Scientist: The target is a CBS domain-containing protein from an unclassified Polynucleobacter, possibly just one domain of it: MSTVQECLDQKPKRIISVSSTDSVFKALELMKSNRVRAILVIDEEQLVGIVSQGDCAIRAYLRGLNINTTPVTDIMTKEPLTVKPSDSMDHCMAIISSRGIRHIPVVDRNQVIGIVSVGDVVKETMSQLSQNASFLETFIKGHSG

The starting design is a 63-residue minibinder: DDDDLEELKEIYERADESQDKALDSILYLNEKGINSEEGKKIIRNLLDEADGLEDEAIDILTR

Predicted starting complex, target first:
Amino acid sequence: MSTVQECLDQKPKRIISVSSTDSVFKALELMKSNRVRAILVIDEEQLVGIVSQGDCAIRAYLRGLNINTTPVTDIMTKEPLTVKPSDSMDHCMAIISSRGIRHIPVVDRNQVIGIVSVGDVVKETMSQLSQNASFLETFIKGHSG
Amino acid sequence: DDDDLEELKEIYERADESQDKALDSILYLNEKGINSEEGKKIIRNLLDEADGLEDEAIDILTR
């Protein structure tokens, strides 16, 4: 299983973020334009939270809040659980499964450098299954005696 | 397993599609200033479908 760093290396290098006072609408527009399901919330170069498309929908839009004026700090996950670039994607999968969360910020030496999502874990597992199936077929044919 | 790989791909793509539809609906209704309870119900159903499909994908991943 790949490391978190290897996963991030396959993704765009830019950090997609908002400040805590930015609107829920701005967060949703960034999710749309960047094709992501969660946005980091960063104030003064510090990770202060994470907000997902689901959080925006459930905690703001569906509750009748005006998403043009509601700041993300009102509905974001504060002090989110994080992982390190050296952690395995298996570790991320265990967190996603056991904690019921779908997005995990990645922090390296007190700097947020990205997000690992359910989609990233799915992609990694699909890659592993395809690779393992091919390897096993070659091994069986090459070592049959 | 090859069957698990194809099933996982299909489930995740469907979840992703439902999430796209929900996001587009929120942005559209908000930009038009439409306050629609029918629209909110549709958005909630799309989100629930996506959540269920992602739960199913997580189940496959943890077998």

How does it sit?

Colleague: Its first helix lays Leu5, Leu8, Lys9 and Tyr12 along the target helix carrying Val122, Met126 and Leu129. Binder Asp16, Gln19 and Asp20 surround target Arg37, Leu23 nestles among target Leu28, Lys32 and Gln53, and Asn30 hydrogen-bonds to target Asn68. The second helix runs from target Leu62, past Arg102, to a hydrophobic patch around Met93. All structures and effects on binding here are computed, not measured.

Scientist: What does the replacement Glu31Asp do?

Colleague: Computed binding is essentially unchanged. Neither acidic side chain keeps in contact with the target, so the starting design remains the incumbent, our best so far.

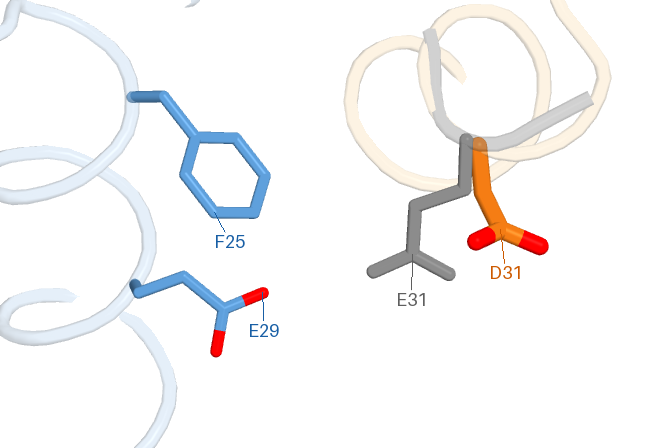
Glu31Asp is shown with target Phe25 and Glu29, with the old side chain gray, the new one orange and target residues blue. Throughout, dashed lines are the polar contacts of just the one model drawn; a bond that most other predictions lack is treated as absent in the text.

Scientist: And Asp55Tyr?

Colleague: That candidate ranks about level and is not kept. A salt bridge to target Arg102 gives way to a glancing contact, while binder Leu47 picks up target Ala57. This bridge appears dispensable.

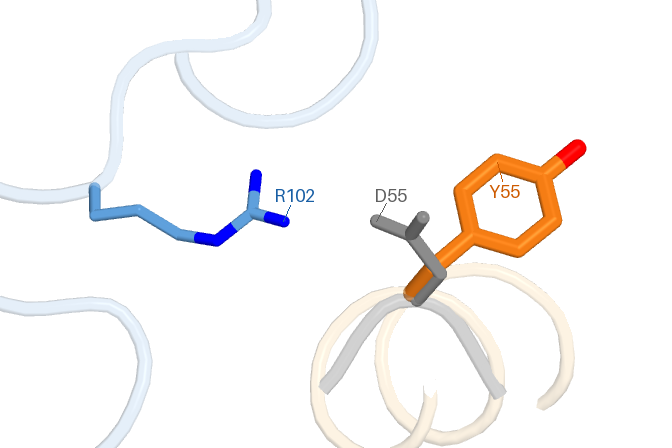
Asp55Tyr is shown with target Arg102.

Scientist: What about Leu23Gln with Lys40Met?

Colleague: It ranks worse. Gln23 still meets target Lys32 and Gln53 but loses Leu28, whereas Met40 keeps lysine's contacts with target Tyr61 and Leu62. The lost hydrophobic contact is a plausible cause, though neither replacement is isolated.

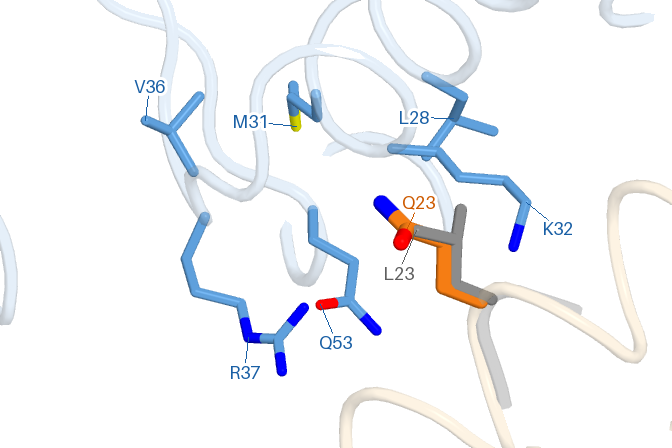
Leu23Gln is shown among target residues including Leu28, Lys32 and Gln53.

Scientist: Suppose Leu5Gln accompanies Asp55Tyr.

Colleague: Computed binding goes down. Gln5 stays against target Met126 and hydrogen-bonds to its backbone, but gives up Leu129. Tyr55 again only grazes target Arg102, which was harmless alone, so position 5 probably prefers a nonpolar side chain.

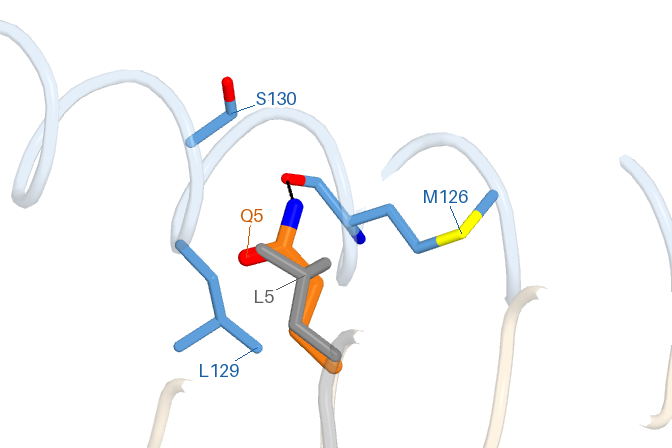
Leu5Gln is shown with target Met126, Leu129 and Ser130.

Scientist: And Leu5Lys with Ile43Phe?

Colleague: This candidate ranks far worse. Leu5 lay against target Met126 and Leu129, and Ile43 against target Leu62, but now the binder cannot be placed reliably. Added charge or bulk might disturb those patches, though there are no new contacts to judge by.

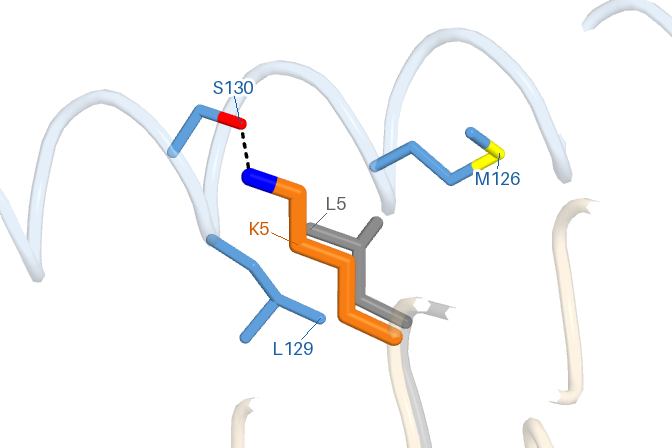
Leu5Lys is shown with target Met126, Leu129 and Ser130.

Scientist: What happens with Asp1Ser?

Colleague: Computed binding goes up, making this the incumbent. Asp1 only brushed target Leu129 and Ser1 has no lasting contact, so the contacts do not explain the gain.

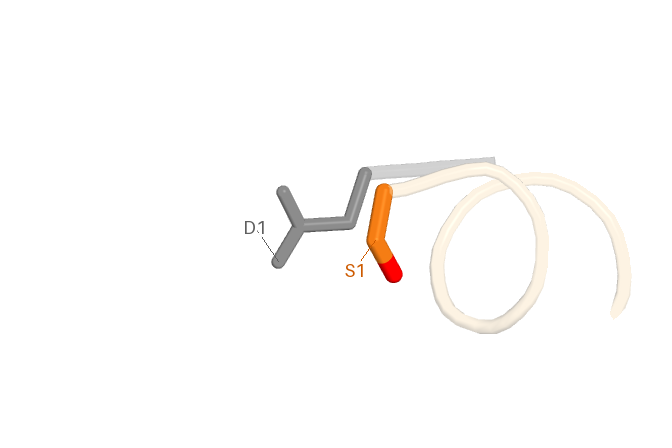
Asp1Ser is shown with no target residue near enough to draw.

Scientist: Building on that, Lys40Arg and Ile43Met?

Colleague: The pair is predicted to bind far worse. Both positions still reach target Leu62, but position 43 loses target Tyr61, which instead forms a backbone hydrogen bond with binder Ile34. Branched isoleucine may fit that ring better than flexible methionine, but the arginine could also be responsible.

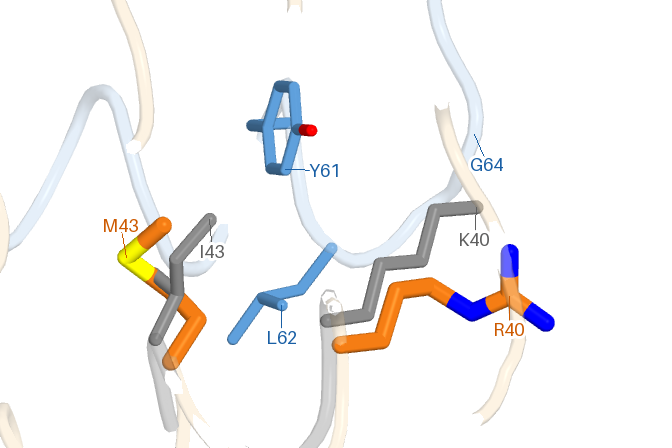
Ile43Met and Lys40Arg are shown with target Tyr61, Leu62 and Gly64.

Scientist: How do Tyr12Phe and Asp20Thr fare?

Colleague: They rank worse. Phe12 keeps target Gly119 and Val122 but, lacking the hydroxyl, loses the hydrogen bond and contact with Lys123. Thr20 trades a salt bridge to target Arg37 for a hydrogen bond. Either change could matter.

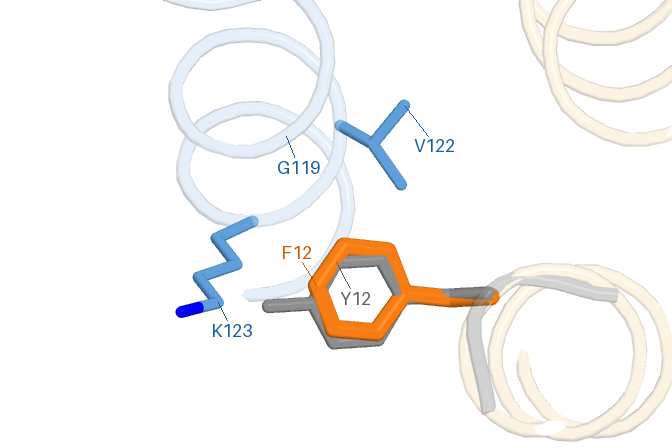
Tyr12Phe is shown with target Gly119, Val122 and Lys123.

Scientist: What about Asp51Ser with Leu61Met?

Colleague: That candidate ranks better and becomes the incumbent. Position 51 drops a backbone hydrogen bond with target Arg102. Met61 retains target Met93, Val122 and Thr125 and adds Val121, while binder Leu8 gains target Thr125. The longer methionine may fill this patch more fully, though the credit belongs to the pair.

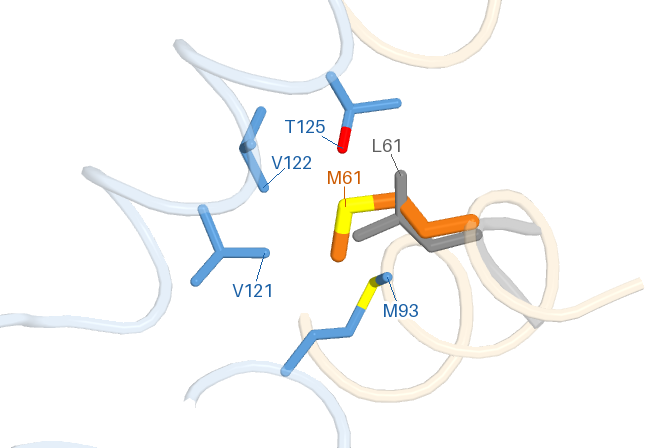
Leu61Met is shown with target Met93, Val121, Val122 and Thr125.

Scientist: And Asn30Ser with Leu47Met?

Colleague: Computed binding falls sharply. The shorter Ser30 keeps target Ile67 and gains Phe25, but loses the hydrogen bond to Asn68. Met47 meets target Ala57 as leucine did. Binder Glu31 also comes close to target Glu29, so repulsion and the missing bond may both contribute.

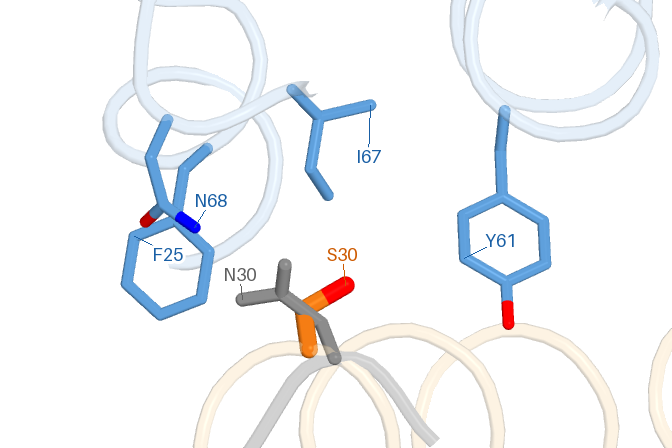
Asn30Ser is shown with target Phe25, Tyr61, Ile67 and Asn68.

Scientist: What does Asp16Asn do?

Colleague: The ranking hardly moves, and the incumbent stays. Asn16 preserves the backbone hydrogen bond with target Arg37 and swaps the salt bridge for a hydrogen bond, suggesting that charge is optional here.

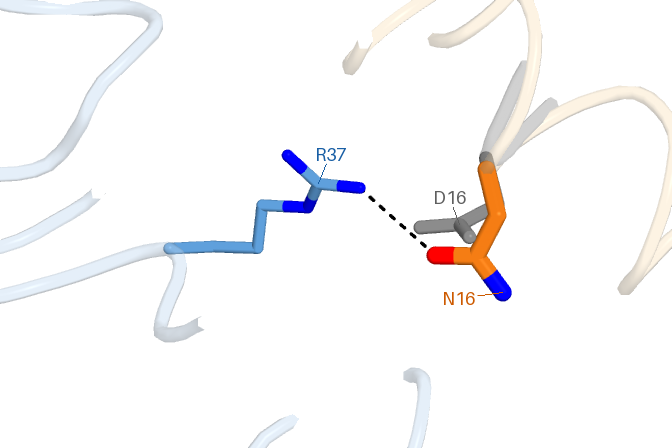
Asp16Asn is shown with target Arg37.

Scientist: And Leu23Phe?

Colleague: It is predicted to bind much worse. The ring stays with target Gln53 but leaves Leu28 and Lys32 for Gly54 and Ala57. Binder Gln19 loses its backbone hydrogen bond with target Gln53, and binder Ile43 loses target Tyr61. Phenylalanine seems too bulky to sit as leucine does.

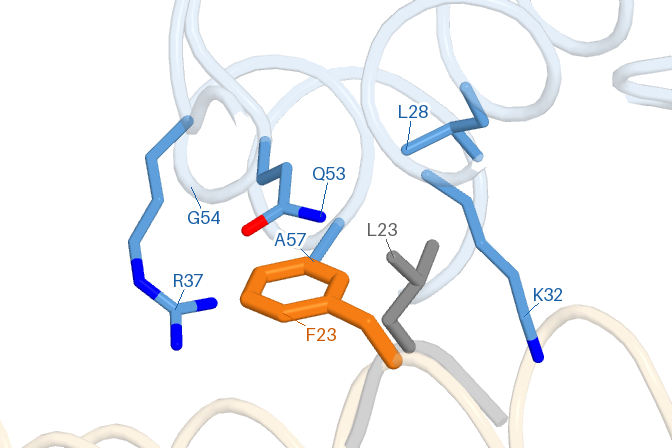
Leu23Phe is shown with target Leu28, Lys32, Arg37, Gln53, Gly54 and Ala57.

Scientist: How about Tyr12Asn with Arg44Met?

Colleague: Computed binding goes down. The small Asn12 keeps target Val122 but not Gly119, while Met44 maintains arginine's contact with target Leu62. Binder Leu8 and Ile58 lose target Val122 and Val118, respectively. Looser packing may be the cause, but it cannot be assigned to either replacement.

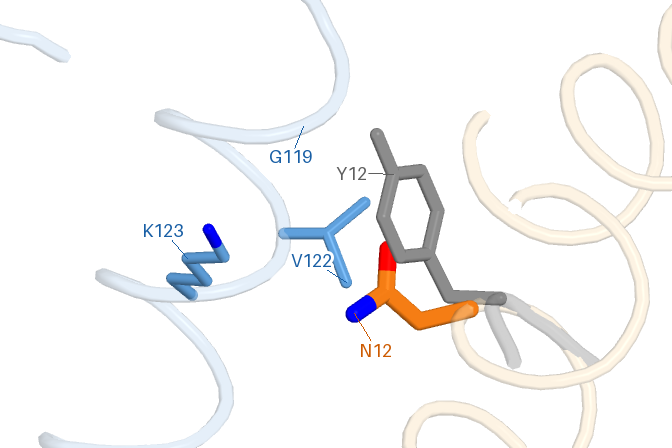
Tyr12Asn is shown with target Gly119, Val122 and Lys123.

Scientist: And Leu23Phe together with Arg44Lys?

Colleague: This ranks far worse. Lys44 preserves the contact with target Leu62. Phe23 holds target Leu28 this time, but again loses Lys32, and binder Gln19 again loses its bond with target Gln53. Phenylalanine alone caused a large drop, so it probably accounts for this one.

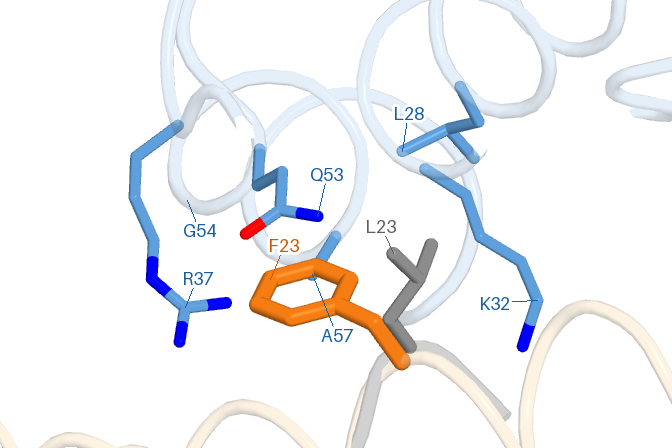
Leu23Phe is shown among target residues including Leu28, Lys32, Gln53 and Ala57.

Scientist: How does Asp16His with Asn30Leu fare?

Colleague: Computed binding drops steeply. The original residues bond to target Arg37 and Asn68, respectively, and leucine's side chain cannot hydrogen-bond. With no dependable placement of the binder, however, the cause remains uncertain.

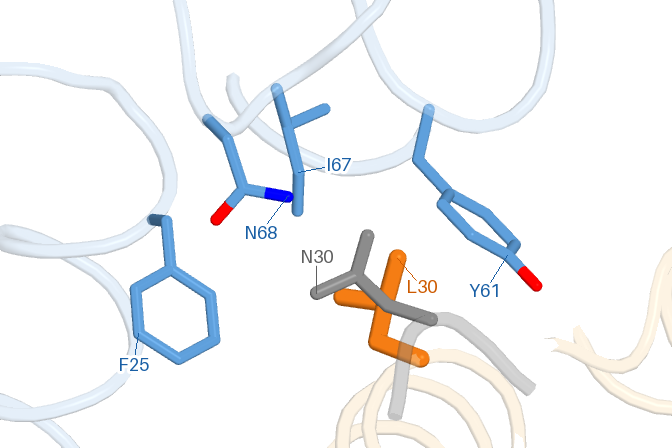
Asn30Leu is shown with target Phe25, Tyr61, Ile67 and Asn68.

Scientist: What about Asp2Met with Asp16Asn?

Colleague: The candidate is predicted to bind better and takes over as incumbent. Met2 rests against target Ala133, which aspartate only skimmed, and Asn16 again hydrogen-bonds to target Arg37. Binder Tyr12 exchanges contact with target Gly119 for a hydrogen bond to Lys123. Since Asp16Asn alone was neutral, the nonpolar methionine probably brings the gain.

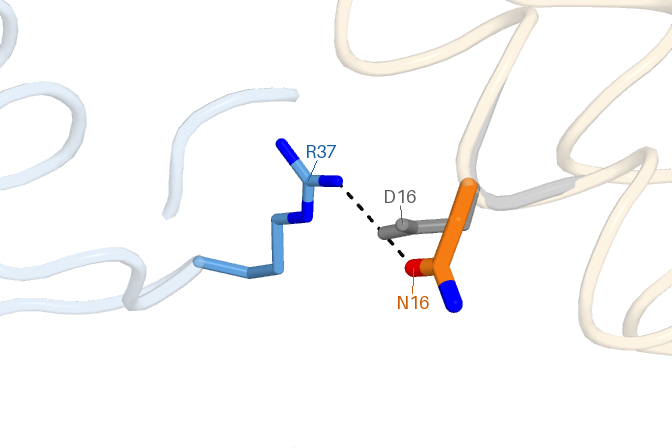
Asp16Asn is shown beside target Arg37.

Scientist: And Asp20Gly with Met61Phe?

Colleague: Together they rank worse. Gly20 has no side chain to continue the salt bridge with target Arg37. Phe61 keeps target Met93, Val121 and Thr125 but loses Val122, and binder Thr62 loses target Met93. The missing charge, glycine's tendency to loosen helices or the rigid ring could each contribute.

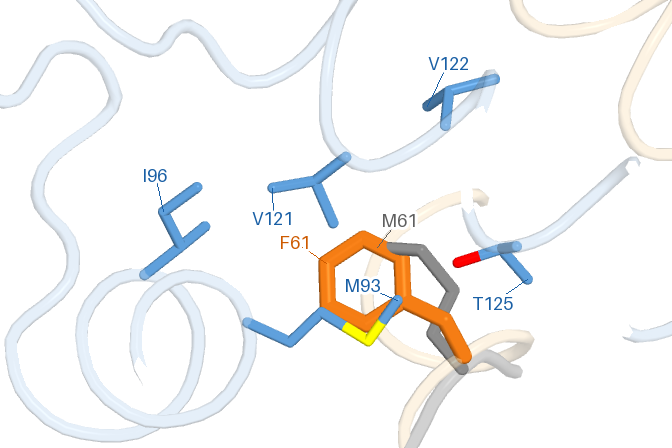
Met61Phe is shown with target Met93, Ile96, Val121, Val122 and Thr125.

Scientist: What does Ile34Leu do?

Colleague: Computed binding holds steady, and the incumbent stands. Either side chain at this loop position makes only slight contact with target Tyr61.

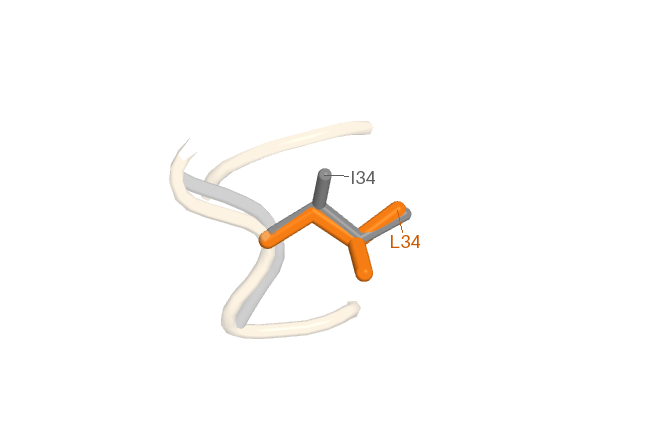
Ile34Leu is shown with no target residue near enough to draw.

Scientist: And Tyr12Gln with Ile26Val?

Colleague: They rank about the same and are not kept. Gln12 retains target Val122 but loses Lys123, and the shorter Val26 retains target Tyr61 but loses Ala57. Binder Leu47 shifts to target Ile58 and binder Glu54 gains target Val118, perhaps compensating. Tyrosine's ring and hydrogen bond therefore do not appear essential.

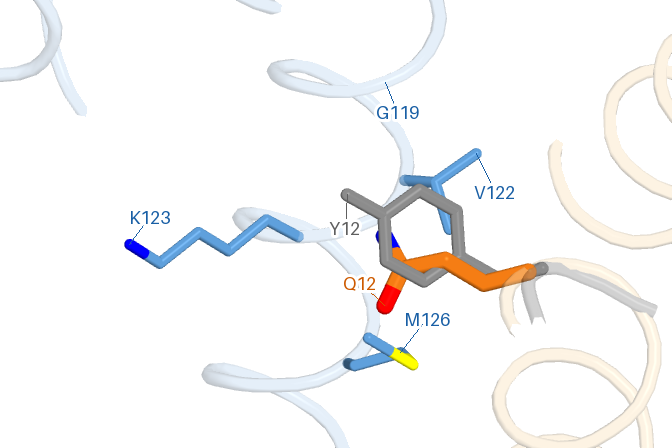
Tyr12Gln is shown with target Gly119, Val122, Lys123 and Met126.

Scientist: Which design is best overall?

Colleague: The one carrying Asp1Ser, Asp2Met, Asp16Asn, Asp51Ser and Leu61Met, which ranks far better than the start and has a confidently predicted interface: SMDDLEELKEIYERANESQDKALDSILYLNEKGINSEEGKKIIRNLLDEASGLEDEAIDIMTR

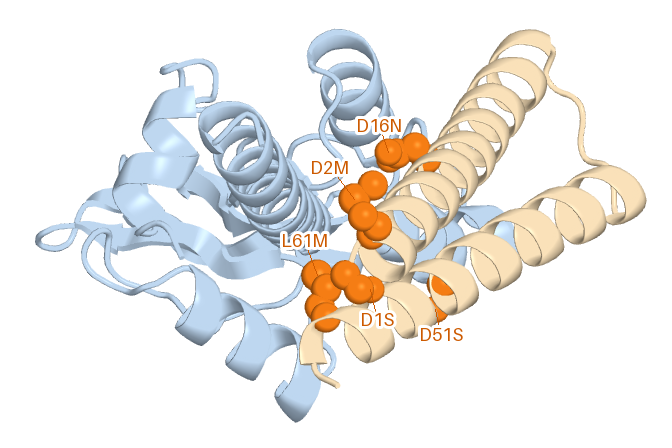
The final complex is shown with the target pale blue, the binder pale orange and the changed side chains as orange spheres.

Scientist: What does this target want from a binder?

Colleague: The predictions favor nonpolar side chains along the target helix from Val121 to Ala133: binder Met2, Leu5, Leu8 and Met61, the last supported only alongside Ser51. Centrally, they favor leucine at binder position 23, with Asn16, Gln19 and Asp20 as polar partners for target Arg37. They also favor retaining Asn30 by target Asn68 and Ile43 by target Tyr61 and Leu62, though that evidence comes from paired replacements.

Binder positions 16 and 55 need not be charged, and 31 and 34 tolerate conservative changes. The clearest thing to avoid is phenylalanine at 23, followed by a polar or charged residue at 5. Candidates that remove the acid at 20 or the amide at 30 are also predicted to bind worse.